# Side-chain changes in a minibinder against structural protein P5

## The starting interface

The starting design is an 83-residue, four-helix minibinder set against structural protein P5 from an unclassified Salinivibrio. Every structure and binding outcome described here is computed rather than measured.

Target sequence: MKKATLTLAVLAVLLMLARLKTGKNTMTVSGDKERGIRNKNPLNIEYQKNNDWHGQTGHDGRFAIFSSPVYGFRAAARIIENYREKYGLDTLAGVICRWAPKSENNTSAYISYVAEQTGLAPNSVIDASNIVPVLAAMVAFENGAEYASYYDTDTIAKGVQLA

Starting design: SSDEEEEDELLDLLIKLMVATVKKSGNASKKLKQMFAILKPVGLSKKQQKKMKKYAKKNLSRGEFDDFLEEFKKYQAAQAAAN

This is the structural model for those sequences.
Amino acid sequence: MKKATLTLAVLAVLLMLARLKTGKNTMTVSGDKERGIRNKNPLNIEYQKNNDWHGQTGHDGRFAIFSSPVYGFRAAARIIENYREKYGLDTLAGVICRWAPKSENNTSAYISYVAEQTGLAPNSVIDASNIVPVLAAMVAFENGAEYASYYDTDTIAKGVQLA
Amino acid sequence: SSDEEEEDELLDLLIKLMVATVKKSGNASKKLKQMFAILKPVGLSKKQQKKMKKYAKKNLSRGEFDDFLEEFKKYQAAQAAAN
Repeated sequence: MKKATLTLAVLAVLLMLARLKTGKNTMTVSGDKERGIRNKNPLNIEYQKNNDWHGQTGHDGRFAIFSSPVYGFRAAARIIENYREKYGLDTLAGVICRWAPKSENNTSAYISYVAEQTGLAPNSVIDASNIVPVLAAMVAFENGAEYASYYDTDTIAKGVQLA
Repeated sequence: SSDEEEEDELLDLLIKLMVATVKKSGNASKKLKQMFAILKPVGLSKKQQKKMKKYAKKNLSRGEFDDFLEEFKKYQAAQAAAN
């Protein structure tokens, strides 16, 4: 009885996954998108009661909500710059270890993904020459690989420039 | 191998497929709603639910896991009410 219902559930989910792998671009209207995309907070910056980012309009209980993804990228760039300024953390691995700690995340997979997408080594320094592609790779890891090209380079770069 | 062992293997596969589906979907919330509806007749034990939650926490992004928790709590409440 339970084995049979588990088997049916496995088959149903497997079919669901198979359809996604053969499907077209799944980007839809805003309401059908991932949480980070819906919040205009593509890197899932957590809401903090005493912290009010430029362009922050609210929160969803855990994550900040921005009026534009440009402000979400600005906030992310500011956080990464703060890591360098306050803690001397400026490598790809160092930044991601603090961004997505092992206790709550698959940090090794995150580092490997961003390194692969950017061509950087884990010990590469993040700086003005490479932060835009780093953030783009982080968007894909945070929201799913289908969102890798959702934001154009100019949107991300504008956020970084405002930081 | 016993029926319990086969059920554990099927559950492990199901959990992995659910996480893979979320990560491929482009809309975790929508797919999680669909998958938890599929799970409704399965009636997972508390141990099985903990196993699912642990795997999801390890393998989903922060935003994906928050969407997972929202739907998972609804599933748990529905299972408790069915008793």

Binder helices 1 and 2 lie along the target's largely hydrophobic N-terminal helix, and the loop between them meets target Asp32 and Glu34. Binder helix 4 faces target Arg35, Arg62, Phe63 and Glu142. Each variant changes the binder and is compared with the parent sequence, meaning the best design so far.

## Helix 1 and the target's N-terminal helix

For L17E, the prediction is that binding deteriorates. Binder Leu17 rests against target Leu14, whereas the variant cannot be placed reliably. Burying a charge against this nonpolar surface is probably costly.

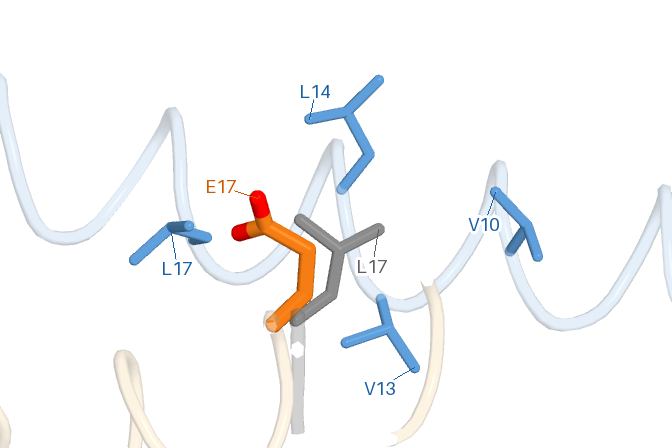
L17E, overlaid on the parent's pose near target Val10, Val13, Leu14 and Leu17, with the old side chain gray, the new one orange and target residues blue. Each close-up shows one of several predicted models, with close polar atoms joined by dashes; only those that persist from model to model count as bonds in the text.

What V22A does is reduce predicted binding. Binder Val22 only grazes target Glu34, and the variant has no dependable pose, so the contacts do not explain the loss.

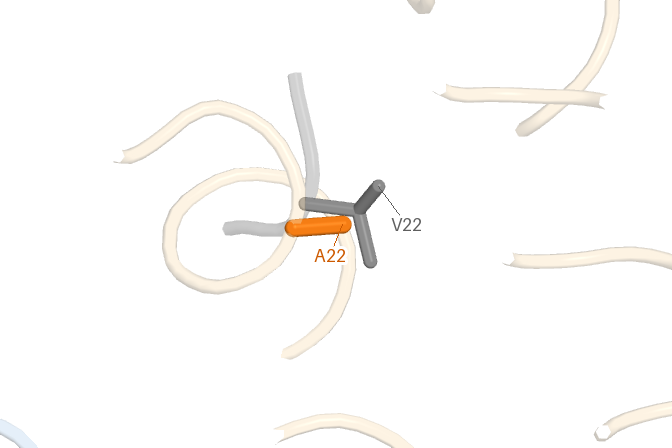
V22A, with no target residue near enough to draw.

## Helix 4 and the surrounding contacts

The D66F variant is predicted to bind the target far better and becomes the parent sequence. Binder Asp66 forms salt bridges with target Arg35 and Arg62; phenylalanine gives these up but still packs against target Arg62 and Phe63. The binder's own Arg62 gains contacts with target Asn105 and Phe141. A phenyl ring plausibly suits the neighbouring aromatic ring and flat arginine group better than a carboxylate does.

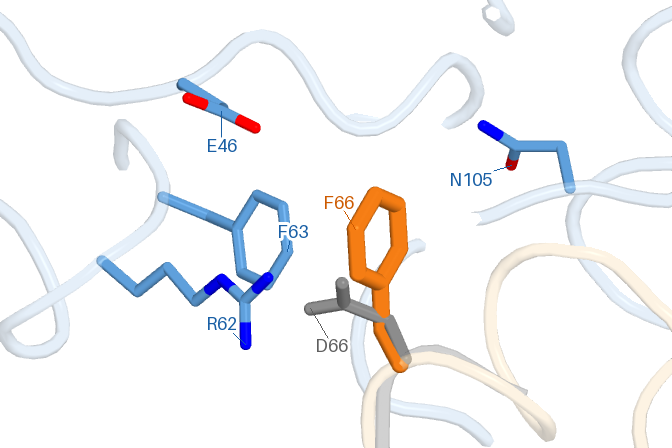
D66F near target Arg62 and Phe63, with the old binder overlaid on the new pose.

The modelled outcome of G26A with F66L is a large loss of engagement. Binder Ala26 lacks glycine's backbone hydrogen bonds to target Glu34 and Tyr147, while binder Leu66 keeps target Phe63 but loses target Arg62. A distorted loop, the missing ring or both could be responsible.

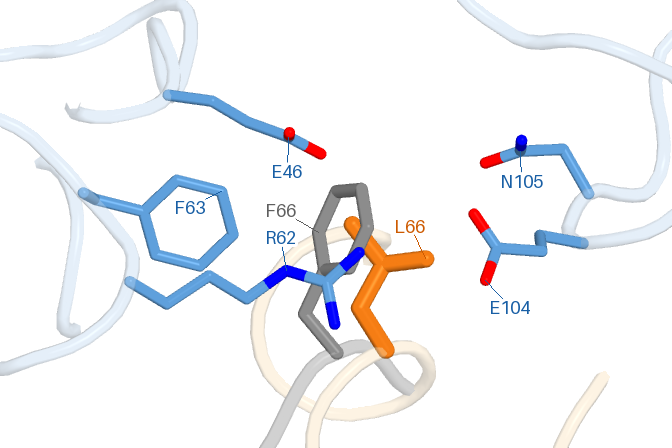
F66L beside target Arg62, Phe63 and Glu104.

As a result of D3E and L69D, much predicted affinity is lost. In the parent, binder Asp3 pairs with target Lys3 and binder Leu69 brushes target Glu104; the variant has no trustworthy placement. An aspartate near that glutamate may be repelled, although neither change is tested alone.

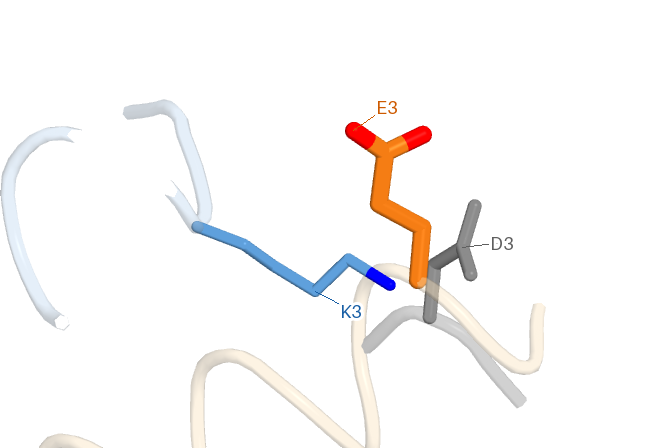
D3E near target Lys3, overlaid on the parent's pose.

For K24M with D67N, predicted binding deteriorates. Binder Met24 keeps lysine's packing against target Leu17 and Leu20 and adds Lys21. Binder Asn67 trades a salt bridge to target Arg35 for a hydrogen bond, and the lost charge attraction may be the cost.

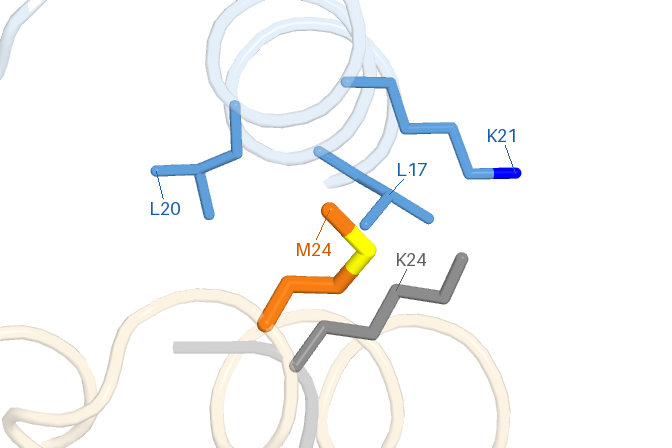
K24M against target Leu17, Leu20 and Lys21.

The effect of F65Y with E70A is to reduce computed binding. The ring at binder position 65 largely withdraws from target Glu104, and binder Ala70 cannot keep the salt bridge to target Arg35. Either loss could matter.

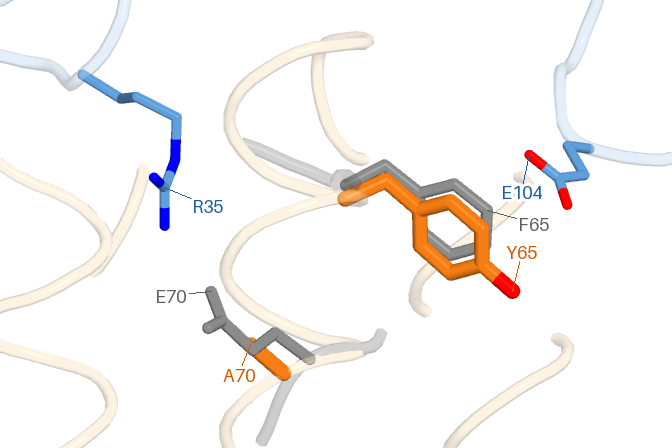
F65Y and E70A with target Arg35 and Glu104.

## The loops and their flanking helices

The N27L variant is expected to bind the target far worse. Binder Asn27 touches target Asp32 and hydrogen-bonds through its backbone to Glu34, while leucine makes no lasting contact. Binder Gly26 and Ala28 also lose backbone hydrogen bonds, suggesting that asparagine helps position the whole loop.

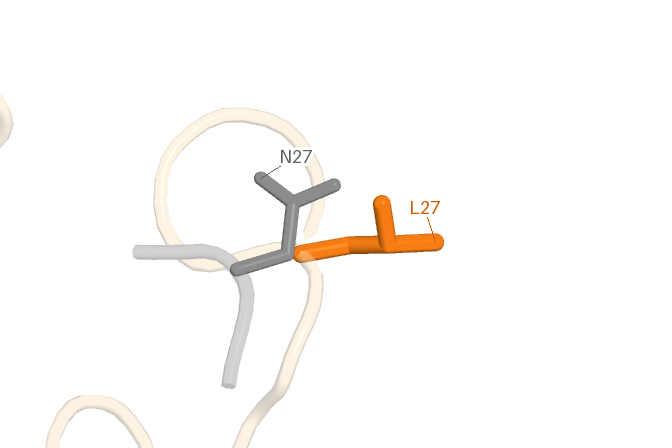
N27L, with the old binder overlaid on the new pose and no target residue near enough to draw.

The outcome of I38A with E64S is essentially no change in predicted engagement, and the parent sequence stays. Binder Ala38 scarcely reaches target Ala9 and Ala12, which isoleucine covers. Binder Ser64 replaces a like-charge approach to target Glu34 with a hydrogen bond, so a loss and a gain may cancel.

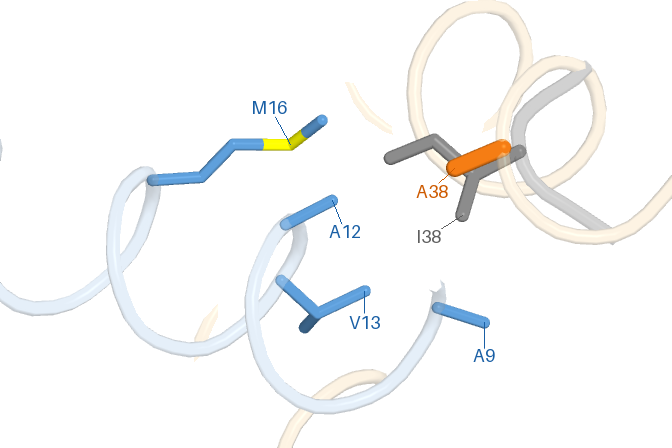
I38A facing target Ala9, Ala12, Val13 and Met16.

As a result of S61N, computed affinity is lost. Binder Asn61 keeps serine's hydrogen bond to the backbone of target Glu142 and adds one to Phe141. However, binder Arg62 shifts from target Asn105 towards Asn44 and Glu46, and binder Lys57 loses target Lys102 and Asn105. This rearrangement may outweigh the added bonds.

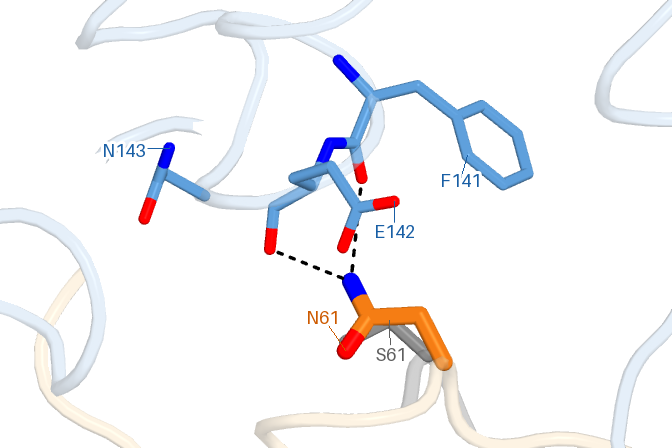
S61N near target Phe141, Glu142 and Asn143, with the old binder overlaid on the new pose.

For F65Y with D67P, modelled binding deteriorates sharply. Binder Tyr65 leaves target Glu104, and binder Pro67 forfeits the salt bridge to target Arg35. Proline also lacks a backbone amide hydrogen and may distort helix 4.

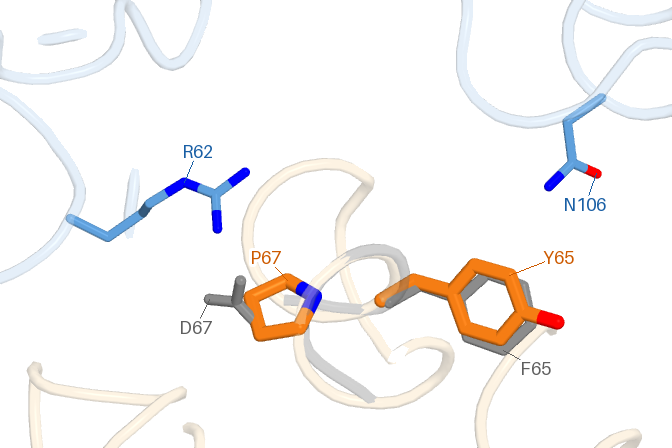
D67P and F65Y near target Arg62 and Asn106, with the old binder overlaid on the new pose.

Together, K31M and E64Q boost predicted binding, and both are carried forward. Binder Met31 lies against target Met16 and Leu20 as lysine does, but without a charge. Binder Glu64 sits near the acidic target residues Glu34 and Glu146, whereas glutamine packs against Glu34 and hydrogen-bonds to it. Each change plausibly removes an ill-placed charge, though their shares cannot be separated.

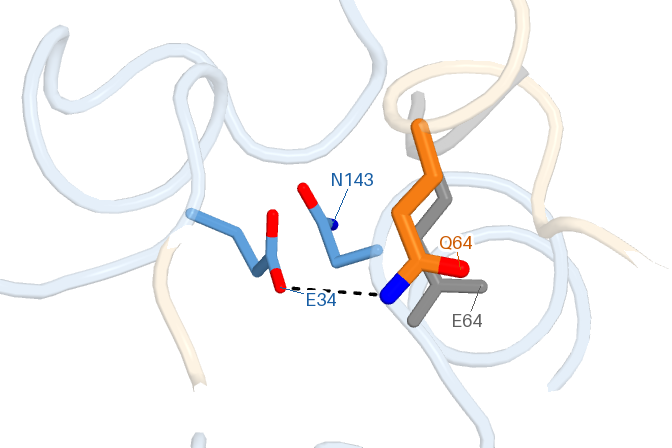
E64Q beside target Glu34 and Asn143.

The variant with G26K and K30H is predicted to bind about as well as the parent and is not kept. Binder Lys26 preserves the backbone hydrogen bond with target Glu34 and adds one with Lys33, while binder His30 loses the salt bridge to target Asp32. Glycine thus appears dispensable here if the backbone still engages.

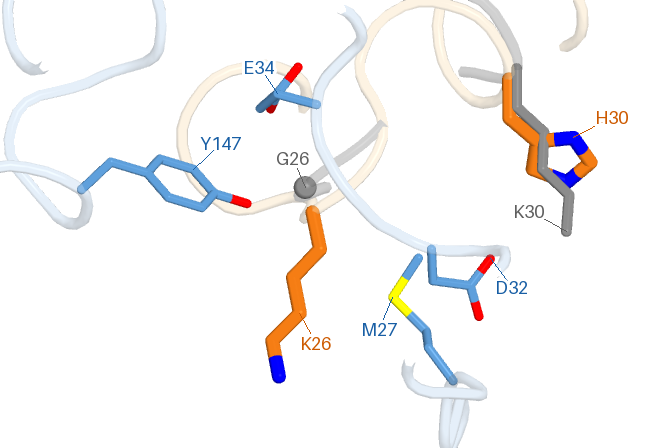
G26K and K30H with target Met27, Asp32, Glu34 and Tyr147.

## The helical contact faces

The computed outcome of E6D for engagement is no appreciable change, so the parent sequence stays. Either acid at binder position 6 packs against target Lys3 and forms a salt bridge, suggesting that side-chain length matters little here.

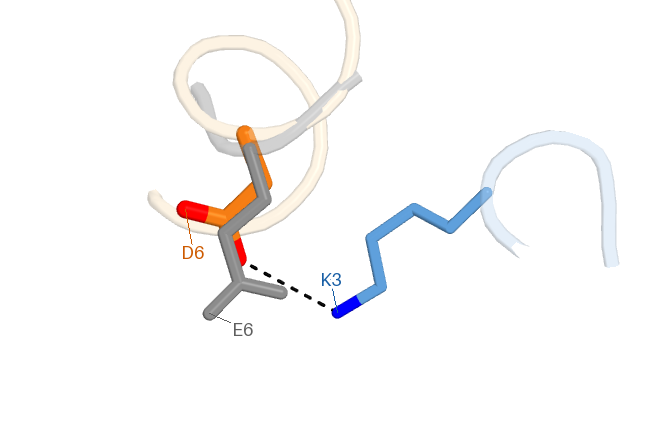
E6D next to target Lys3.

As a result of T21V and M35I, predicted affinity is gained, and both enter the parent sequence. Binder Val21 keeps threonine's contacts with target Met16 and Leu17 and adds Leu20. Binder Ile35 retains target Met16 but loses Val13. Exchanging threonine's hydroxyl for a methyl probably suits this nonpolar patch, but the gain belongs to the pair.

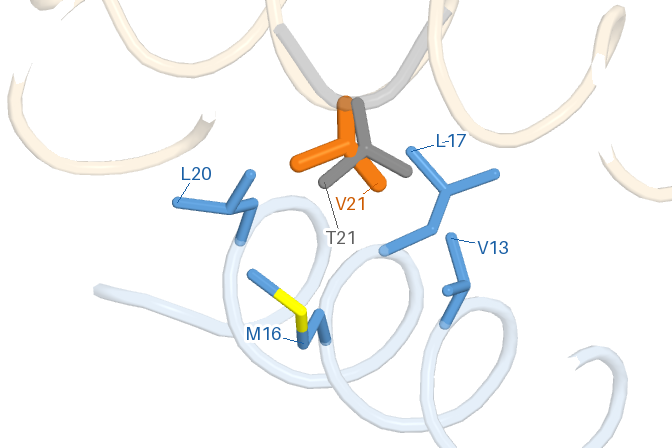
T21V against target Val13, Met16, Leu17 and Leu20.

For F66Y with D67E, the prediction is that binding deteriorates greatly. Binder Tyr66 still meets target Arg62 and Phe63 but loses Glu104, and binder Glu67 keeps the salt bridge to target Arg35. These modest differences do not explain so large a loss; the added hydroxyl or the longer acid may fit poorly.

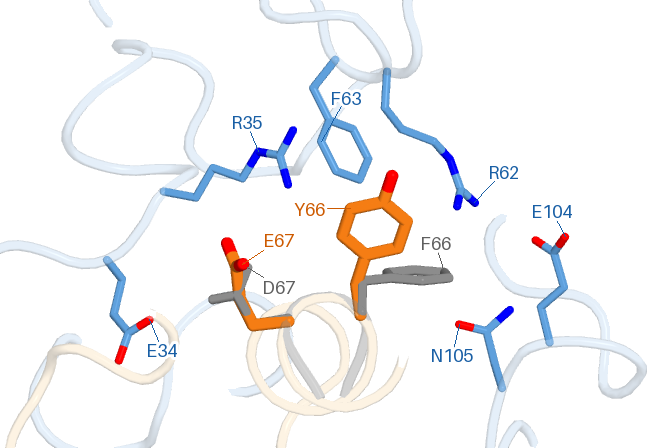
F66Y and D67E among target Arg35, Arg62, Phe63 and Glu104.

## The whole interface

The best design carries T21V, K31M, M35I, E64Q and D66F. It is predicted to bind far better than the starting design, and its interface is modelled with confidence.

Final design: SSDEEEEDELLDLLIKLMVAVVKKSGNASKMLKQIFAILKPVGLSKKQQKKMKKYAKKNLSRGQFFDFLEEFKKYQAAQAAAN

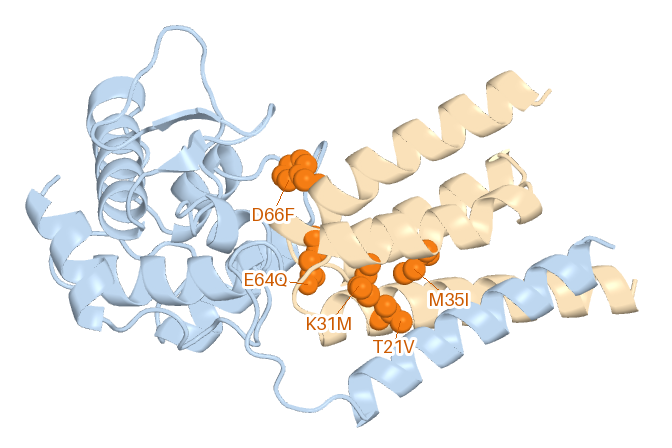
The final complex, with the target pale blue, the binder pale orange and side chains that differ from the start as orange spheres.

Along the target's N-terminal helix, the predictions favor a nonpolar binder face, including Leu17 and the pair Val21 and Ile35, with either acid at binder position 6 opposite target Lys3. In the loop after helix 1, they favor binder Asn27 and a backbone that hydrogen-bonds to target Glu34.

On helix 4, the clearest preference is for binder Phe66 against target Arg62 and Phe63. Serine is preferred to asparagine at nearby binder position 61. Paired changes suggest, less firmly, keeping binder Phe65 against target Glu104, a neutral polar residue at binder position 64 near target Glu34, and binder Asp67 and Glu70 opposite target Arg35.

In the binder, the predictions disfavor glutamate at 17, alanine at 22 and leucine at 27. On paired evidence alone, they also argue against leucine or tyrosine at 66, proline at 67 and aspartate at 69.